A phenylalanine on a helix of the target, a bacterial RidA family protein, is the most distinctive residue of this site. An isoleucine, a glutamine and an arginine share its helix, with a glycine-rich loop and another helix nearby. The starting design, a helical minibinder of 74 residues, meets this surface with its second, third and fourth helices and one loop.

Target sequence: MQSGAVYSDQAPAAVGPYSQARWAGDFLFVSGQIGLEPAKGQLVNGGVQFQAIQAMRNLAAILQAAGLGWTQVVKVTIFLANMVDFAVVNQAYASFFEEGAALPARVCVAVAGLPKGALVEIEAVACKG

Starting binder sequence: SNDASAPLAKEIFELLSPEDQEYIRSMAAYFGKDMDDPRQVREFFKKYPNGMRDAIREMYGEEEVAALFEELLR

Folding the sequences together gives this model.
């Protein structure tokens, strides 16, 4: 793998100057994911809740391609189009972690805008060790 | 749980377009939910009601289906 880039065909293809994820030592830096359905490259129906679920599924696919799972994720950043969506997104996000699991460090902020008019974008950093 | 609400949930799911049914079935399967089982359909809808509201409104705009869905969530 050149420069430690990671690719999964179960997540939206990188259609610009970035990798889906990249290794740096023991750390995997995963590009931010929005609620795009991988095959169609379109935002999923169902508003912010289904977009958050799909963004997390996209992250999971990329992690899996690197041989990792949610237990190796150490940092998550959540970007919202509107902070009123925090509770709904938080509930969708939480559904990807087992009860009692060690949870990643996290920040959640609202931003002026997201690609393709997405309502949520989520990025992750994982550690294999 | 109310057994009458589980058949209603399945009926609501079957009113969605085939494309939406396929996508939602894939999403629910990710969480181990079988959308052929009316009780599991009901569980999925109650866990993610906002996404379902938006999908119903965006696809059909039908007030009757939306009203049935809100009755299910009670």
């Amino acid at each position: 793998m050149q420069s430690g880039a990671v690719y999964s065909d179960q997540a939206p293809a990188a259609v610009g100057p970035y990798s889906q994820a990249r290794w740096a030592g023991d750390f995997l830096f995963v590009s931010g994911q929005i609620g795009l359905e991988p095959a169609k490259g379109q935002l999923v129906n169902g508003g912010v809740q289904f977009q958050a679920i799909q963004a997390m599924r996209n992250l999971a696919a990329i992690l899996q391609a690197a041989g990792l799972g949610w237990t190796q994720v150490v940092k998550v950043t959540i970007f919202l189009a509107n902070m009123v969506d925090f509770a709904v997104v938080n509930q969708a996000y939480a559904s990807f972690f087992e009860e009692g699991a060690a949870l990643p460090a996290r920040v959640c902020v609202a931003v002026a805008g997201l690609p393709k008019g997405a309502l949520v974008e989520i990025e992750a950093v994982a550690c294999k060790g | 749980s109310n057994d009458a609400s589980a058949p209603l949930a399945k009926e609501i799911f079957e009113l969605l377009s085939p494309e939406d049914q396929e996508y939602i079935r894939s999403m629910a399967a990710y969480f181990g939910k079988d959308m052929d089982d009316p009780r599991q359909v009901r569980e999925f809808f109650k866990k993610y009601p906002n996404g379902m509201r938006d999908a119903i409104r965006e696809m059909y705009g039908e007030e009757e289906v939306a009203a049935l869905f809100e009755e299910l969530l009670r």

All structures and outcomes here are model predictions, not experimental results. The phenylalanine is target F50, and its neighbours on the helix are Q49, I53 and R57. Each mutant is built on the running best, initially the starting design, and is judged against it.

A change is made to helix 2 of the binder, M27→E, and the predicted outcome for binding is a steep decline. Methionine rests against target F50 and I53, whereas the mutant has no reliable placement on the target. Burying a carboxylate beside two hydrophobic side chains is probably too costly.

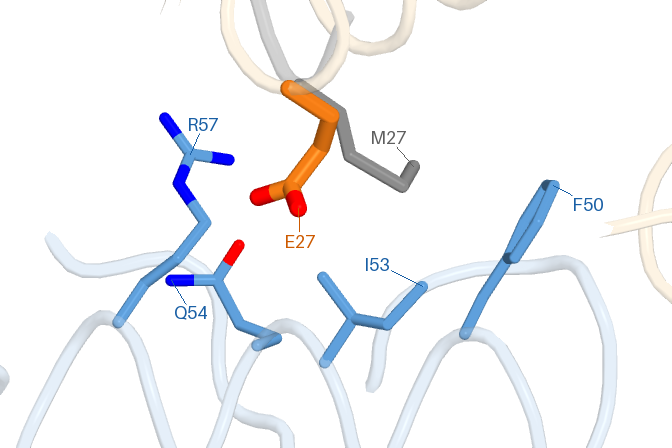
M27→E overlaid on the earlier pose near target F50, I53 and R57, with the old side chain gray, the new one orange and target residues blue. Here and below, any dashes link polar atoms that lie close in one sampled model; the text goes by what most predictions agree on, which may be fewer bonds.

With S26→Y installed in helix 2, the design is expected to be a far inferior binder. Serine hydrogen-bonds to target R57, and with tyrosine no convincing complex emerges. The ring may be too bulky for the space beside the arginine.

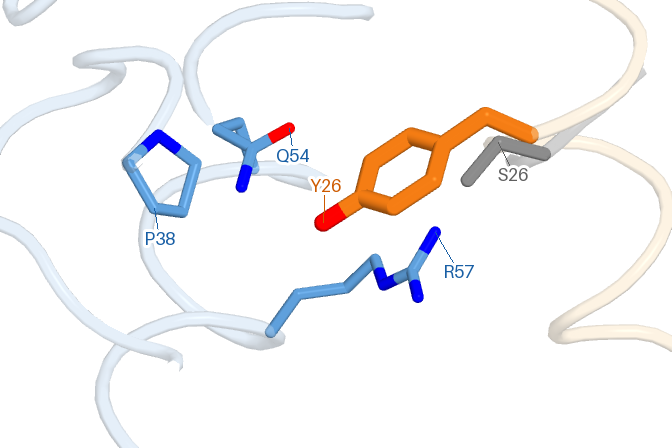
S26→Y with target P38, Q54 and R57.

Applied together to the running best, E19→D, Y30→Q and M59→H strongly disfavor predicted binding. In binder helix 2, E19 forms a salt bridge with target K40 and Y30 lies against target R57 and F96, while M59 in helix 4 has no lasting contact. The mutant's pose is uncertain. Losing the aromatic ring is a plausible cause, but the three effects cannot be separated.

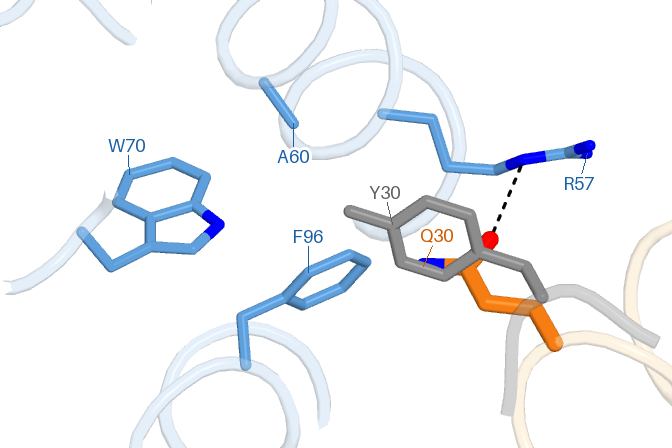
Y30→Q with target R57, A60, W70 and F96.

Bearing M27→K, the binder is predicted to bind much less strongly. The methionine's packing against target F50 and I53 gives way to an unresolved pose. Lysine fares as glutamate does, which suggests that this patch resists charge of either sign.

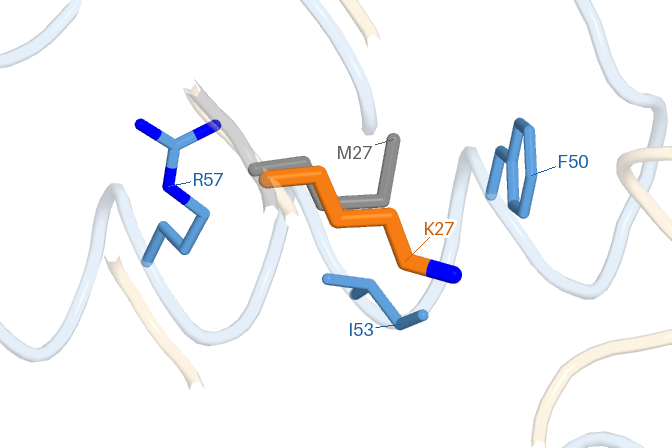
M27→K overlaid on the earlier pose, with target F50, I53 and R57.

Helix 4 receives M52→Y, and the computed outcome is a large decline. Methionine sits against target F50, but the mutant cannot be placed with confidence. A flexible chain can presumably fit around the target's ring in a way that a rigid, wider phenol cannot.

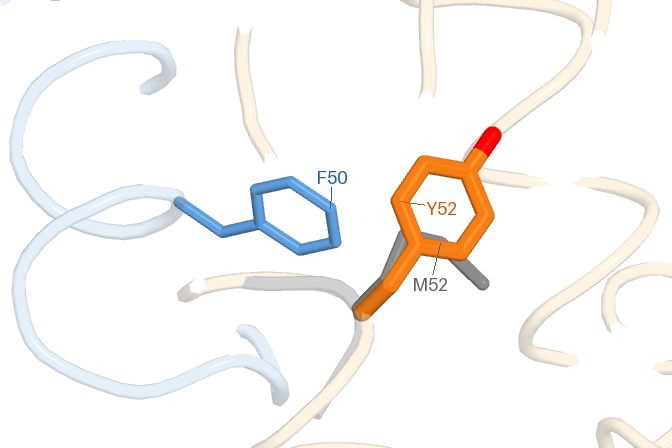
M52→Y beside target F50.

With Y48→T in the loop between helices 3 and 4, the design is modelled as a much poorer binder. Tyrosine covers target Q49 and I53 and hydrogen-bonds to target S95. Threonine is likely too short to do both jobs, and the mutant finds no dependable pose.

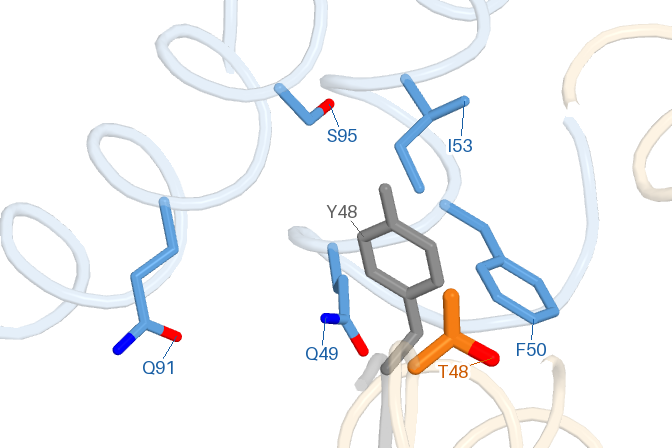
Y48→T with target Q49, I53 and S95.

Applied at the end of helix 3, K47→F disfavors predicted binding. Lysine and phenylalanine both make a backbone hydrogen bond to target Q91, so the contacts do not explain the decline. The running best keeps its lysine.

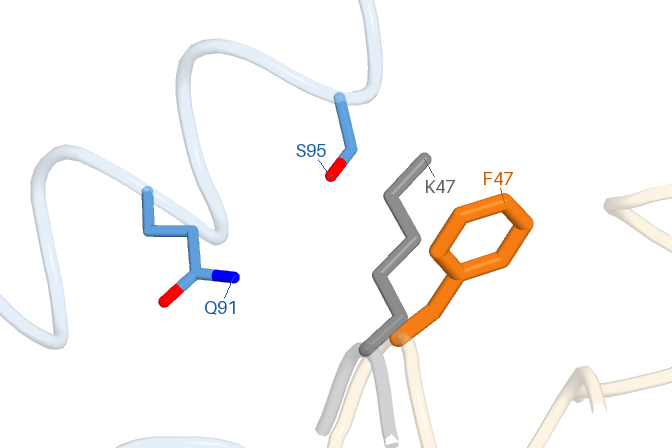
K47→F with target Q91 and S95.

Carrying M27→Y, the binder is expected to hold the target far more weakly. No clear pose replaces the one in which methionine meets target F50 and I53. Tyrosine is uncharged, so the position seems to object to a bulky ring or a polar tip as well as to charge.

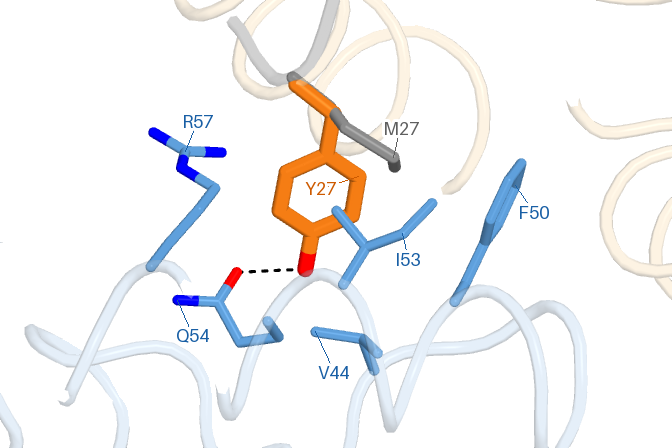
M27→Y with target F50, I53, Q54 and R57.

Three changes are made at once, Y30→W, N50→I and E58→Q, and predicted binding falls sharply. Beforehand, binder Y30 leans on target R57 and F96. In helix 4, binder N50 contacts target Q49 and V88, with a backbone hydrogen bond to the former, and binder E58 grazes target N45. The mutant has no trustworthy pose, and no single mutation can be blamed.

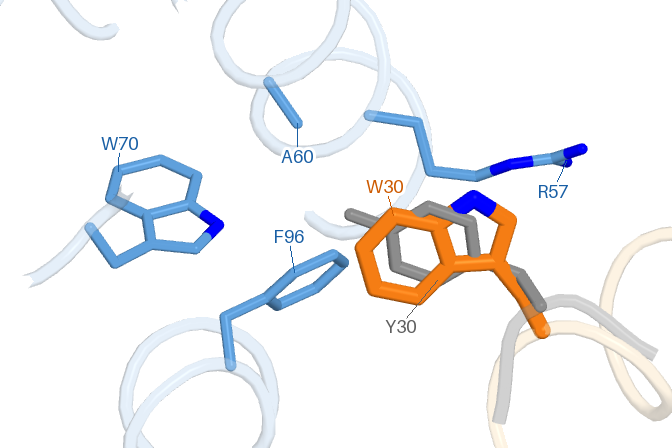
Y30→W with target R57, A60, W70 and F96.

With F44→E installed in helix 3, the binder is predicted to be far inferior. Binder F44 is one of the hydrophobic side chains gathered around target F50, and glutamate leaves the complex ill defined. A charge here may disturb both that cluster and the binder's own core.

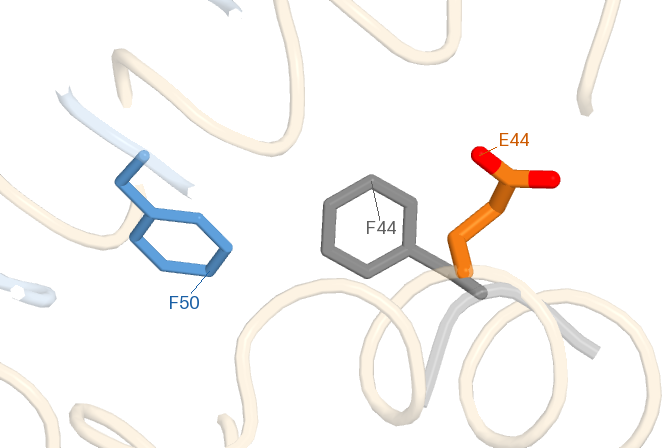
F44→E overlaid on the earlier pose, beside target F50.

Applied to the running best, F31→P heavily disfavors modelled binding. The phenylalanine in helix 2 spans target I53 and F96, while the proline mutant has no settled position. Proline removes the aromatic surface and lacks the amide hydrogen that a helix uses, so either loss could be responsible.

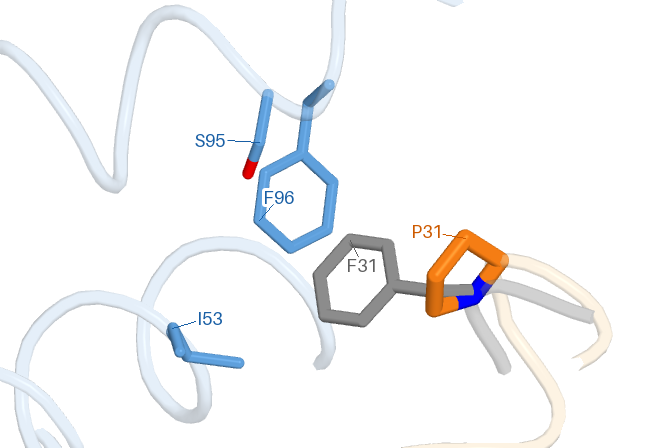
F31→P overlaid on the earlier pose, with target I53, S95 and F96.

Bearing S26→D, the binder is predicted to bind more strongly. The serine's hydrogen bond to target R57 becomes a salt bridge. Aspartate is compact, unlike the tyrosine tried here, and its charge complements the arginine, which probably accounts for the gain. This mutant becomes the running best.

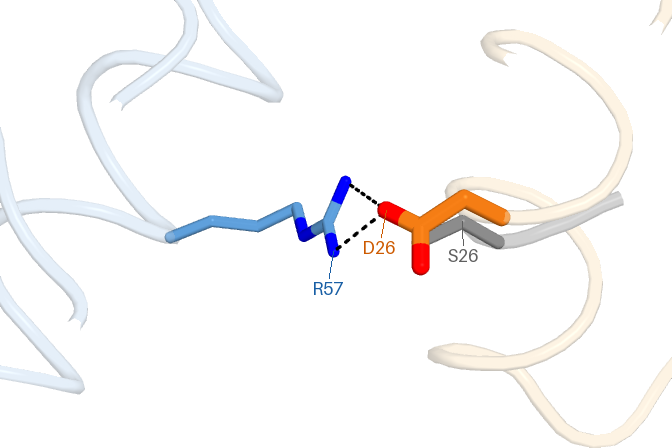
S26→D beside target R57.

A change is made near the start of helix 4, N50→H, and computed binding stays about the same. Like asparagine, histidine touches target Q49 and V88 and makes a backbone hydrogen bond to Q49. The two polar side chains appear interchangeable here, and the mutation is not adopted from this mutant.

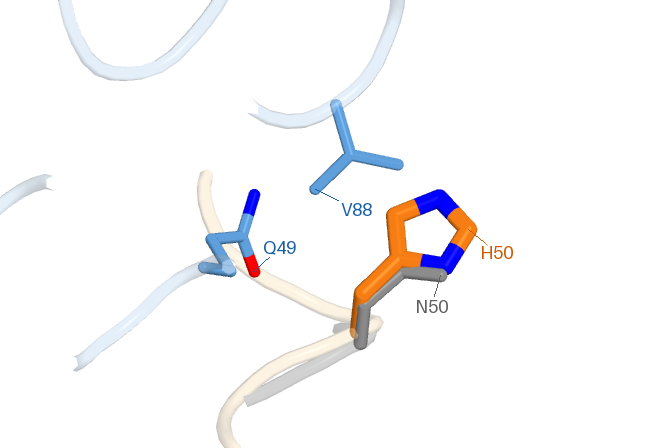
N50→H with target Q49 and V88.

With E19→Y, Y30→Q and Y48→Q installed, the design is expected to be a much weaker binder. In the running best, E19 only brushes target K40, whereas Y30 engages target R57 and F96, and Y48 engages target Q49, I53 and S95. No credible pose survives. Removing two interface rings is a likely cause, in line with Y48→T, though none of these mutations is tested alone.

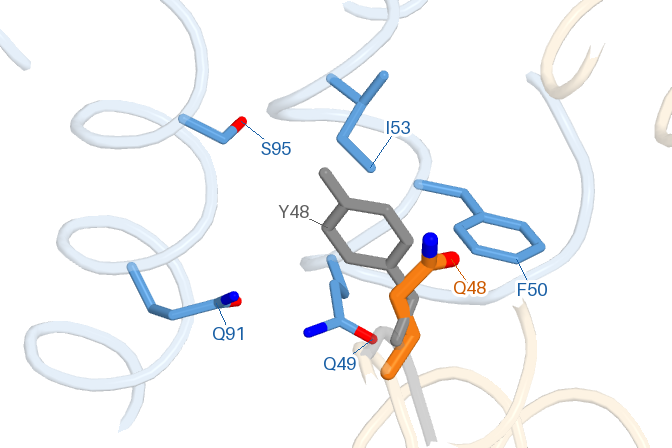
Y48→Q overlaid on the earlier pose, with target Q49, I53 and S95.

Applied together in helix 4, N50→H, A55→F and M59→R favor predicted binding. Histidine keeps the asparagine's contacts with target Q49 and V88. Where alanine scarcely reaches target G46, phenylalanine lies against target N45 and F50, and the new arginine makes a glancing contact with N45.

The surrounding interface shifts too. Binder E58 gains hydrogen bonds to target N45 and the G46 backbone, and binder Y48 settles against target S95. Binder D20 loses its hydrogen bond to target N45, and binder Y23 loses its packing against target E37 and its hydrogen bond to Q54. The added ring is the most tempting explanation, since N50→H alone is neutral, but its effect is not separated from that of M59→R. All three mutations are carried forward.

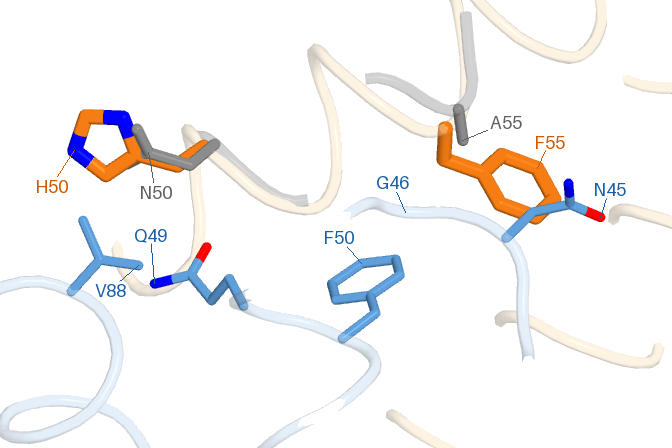
N50→H and A55→F with target N45, G46, Q49, F50 and V88.

Bearing G51→N in helix 4, the binder is computed to bind far less strongly. Glycine makes a backbone hydrogen bond to target Q49, and with asparagine the binder has no assured placement. That close approach probably leaves little room for a side chain.

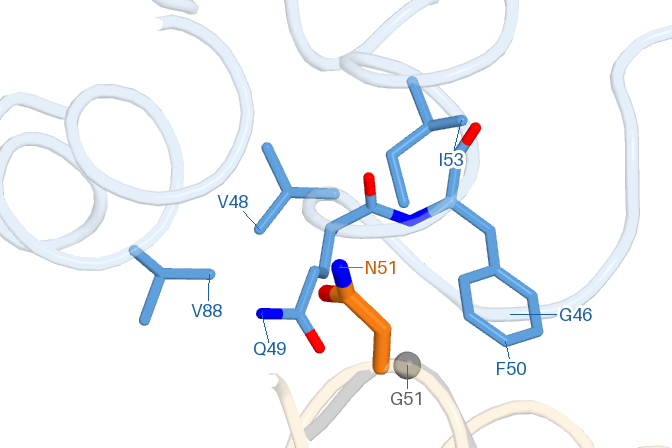
G51→N overlaid on the earlier pose, with target G46, V48, Q49 and F50.

Helix 2 receives M27→L, and the predicted outcome is an improvement. Methionine touches target F50 and I53, while leucine keeps only F50. Binder Y48 also stops packing against target S95, and binder E58 loses its hydrogen bond to target N45, so the contacts alone do not explain the gain. Leucine is nonpolar and aliphatic, unlike glutamate, lysine or tyrosine, and it may pay less than the more flexible methionine for being held in place. The mutation joins the running best.

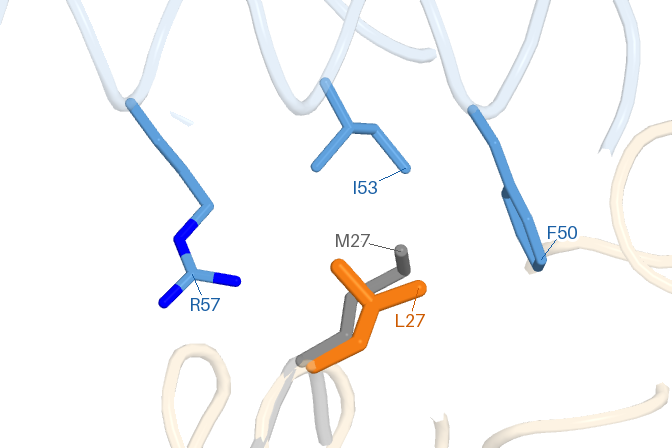
M27→L with target F50, I53 and R57.

With G51→F installed, the design is predicted to be a far poorer binder. The pose in which glycine's backbone bonds to target Q49 is no longer found with any certainty. Polar and aromatic replacements both fare badly, which points to crowding as the cause.

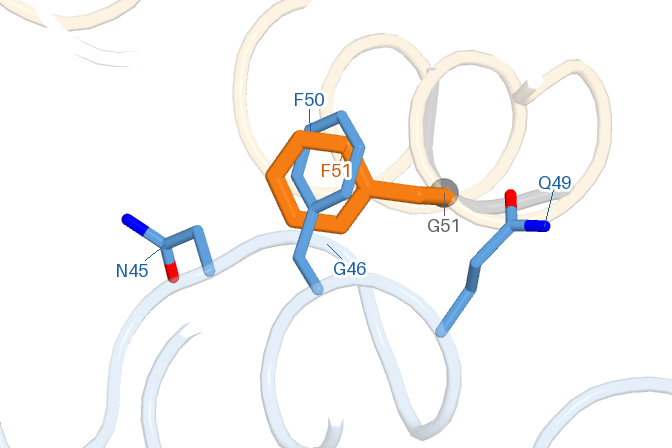
G51→F overlaid on the earlier pose, with target N45, G46, Q49 and F50.

Applied to the running best, F55→S strongly disfavors computed binding. Phenylalanine presses against target N45, G46 and F50, all of which serine merely skims. Binder Y23 loses target F50, and binder E58 loses its packing against target N45 and its bond to the G46 backbone. Earlier contacts return, pairing binder E19, D20 and Y23 with target K40, N45 and E37 respectively, but they evidently do not compensate. The ring appears to seat helix 4 against the target's loop, and it stays.

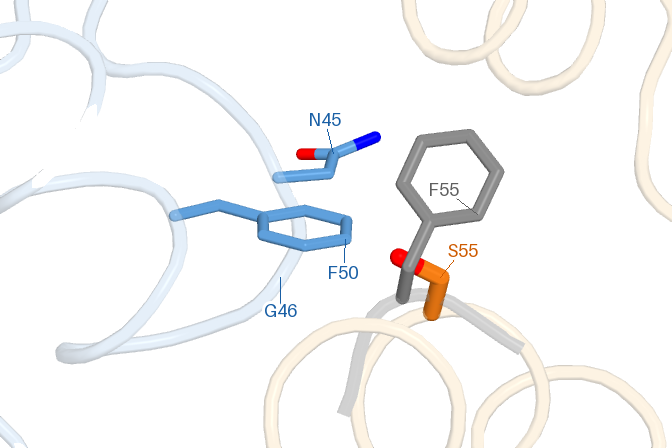
F55→S with target N45, G46 and F50.

The best design overall carries S26→D, M27→L, N50→H, A55→F and M59→R. It is predicted to bind far better than the starting design, and its interface is modelled with confidence.

Final binder sequence: SNDASAPLAKEIFELLSPEDQEYIRDLAAYFGKDMDDPRQVREFFKKYPHGMRDFIRERYGEEEVAALFEELLR

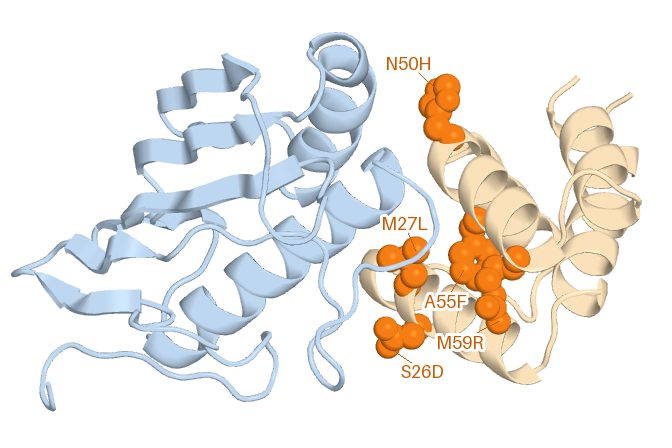
The whole final complex, with the target pale blue, the binder pale orange and the side chains that differ from the start as orange spheres.

The predictions favor a binder that surrounds target F50 with well-fitted hydrophobic side chains, here Y23, I24, L27, M52 and F55. Leucine is the best residue tried at binder position 27, methionine is preferred to tyrosine at 52, and phenylalanine is much preferred to serine at 55. Beside this cluster, binder Y30 covers target R57 and F96, binder F31 covers target I53 and F96, and binder Y48 lies on target Q49 and I53 while bonding to S95.

Among the polar contacts, the predictions favor a short acidic side chain at binder position 26, facing target R57. Binder positions 50 and 51 make backbone hydrogen bonds to target Q49, with asparagine or histidine acceptable at the first and glycine favored at the second. Binder D54 and E58 line the target's N45 to G47 loop, though neither is tested alone.

The binder changes to avoid, on these predictions, are charge at 27 or an acid at 44, tyrosine at 26, 27 or 52, phenylalanine at 47, proline at 31, added bulk at 51, and small polar residues in place of the rings at 48 and 55.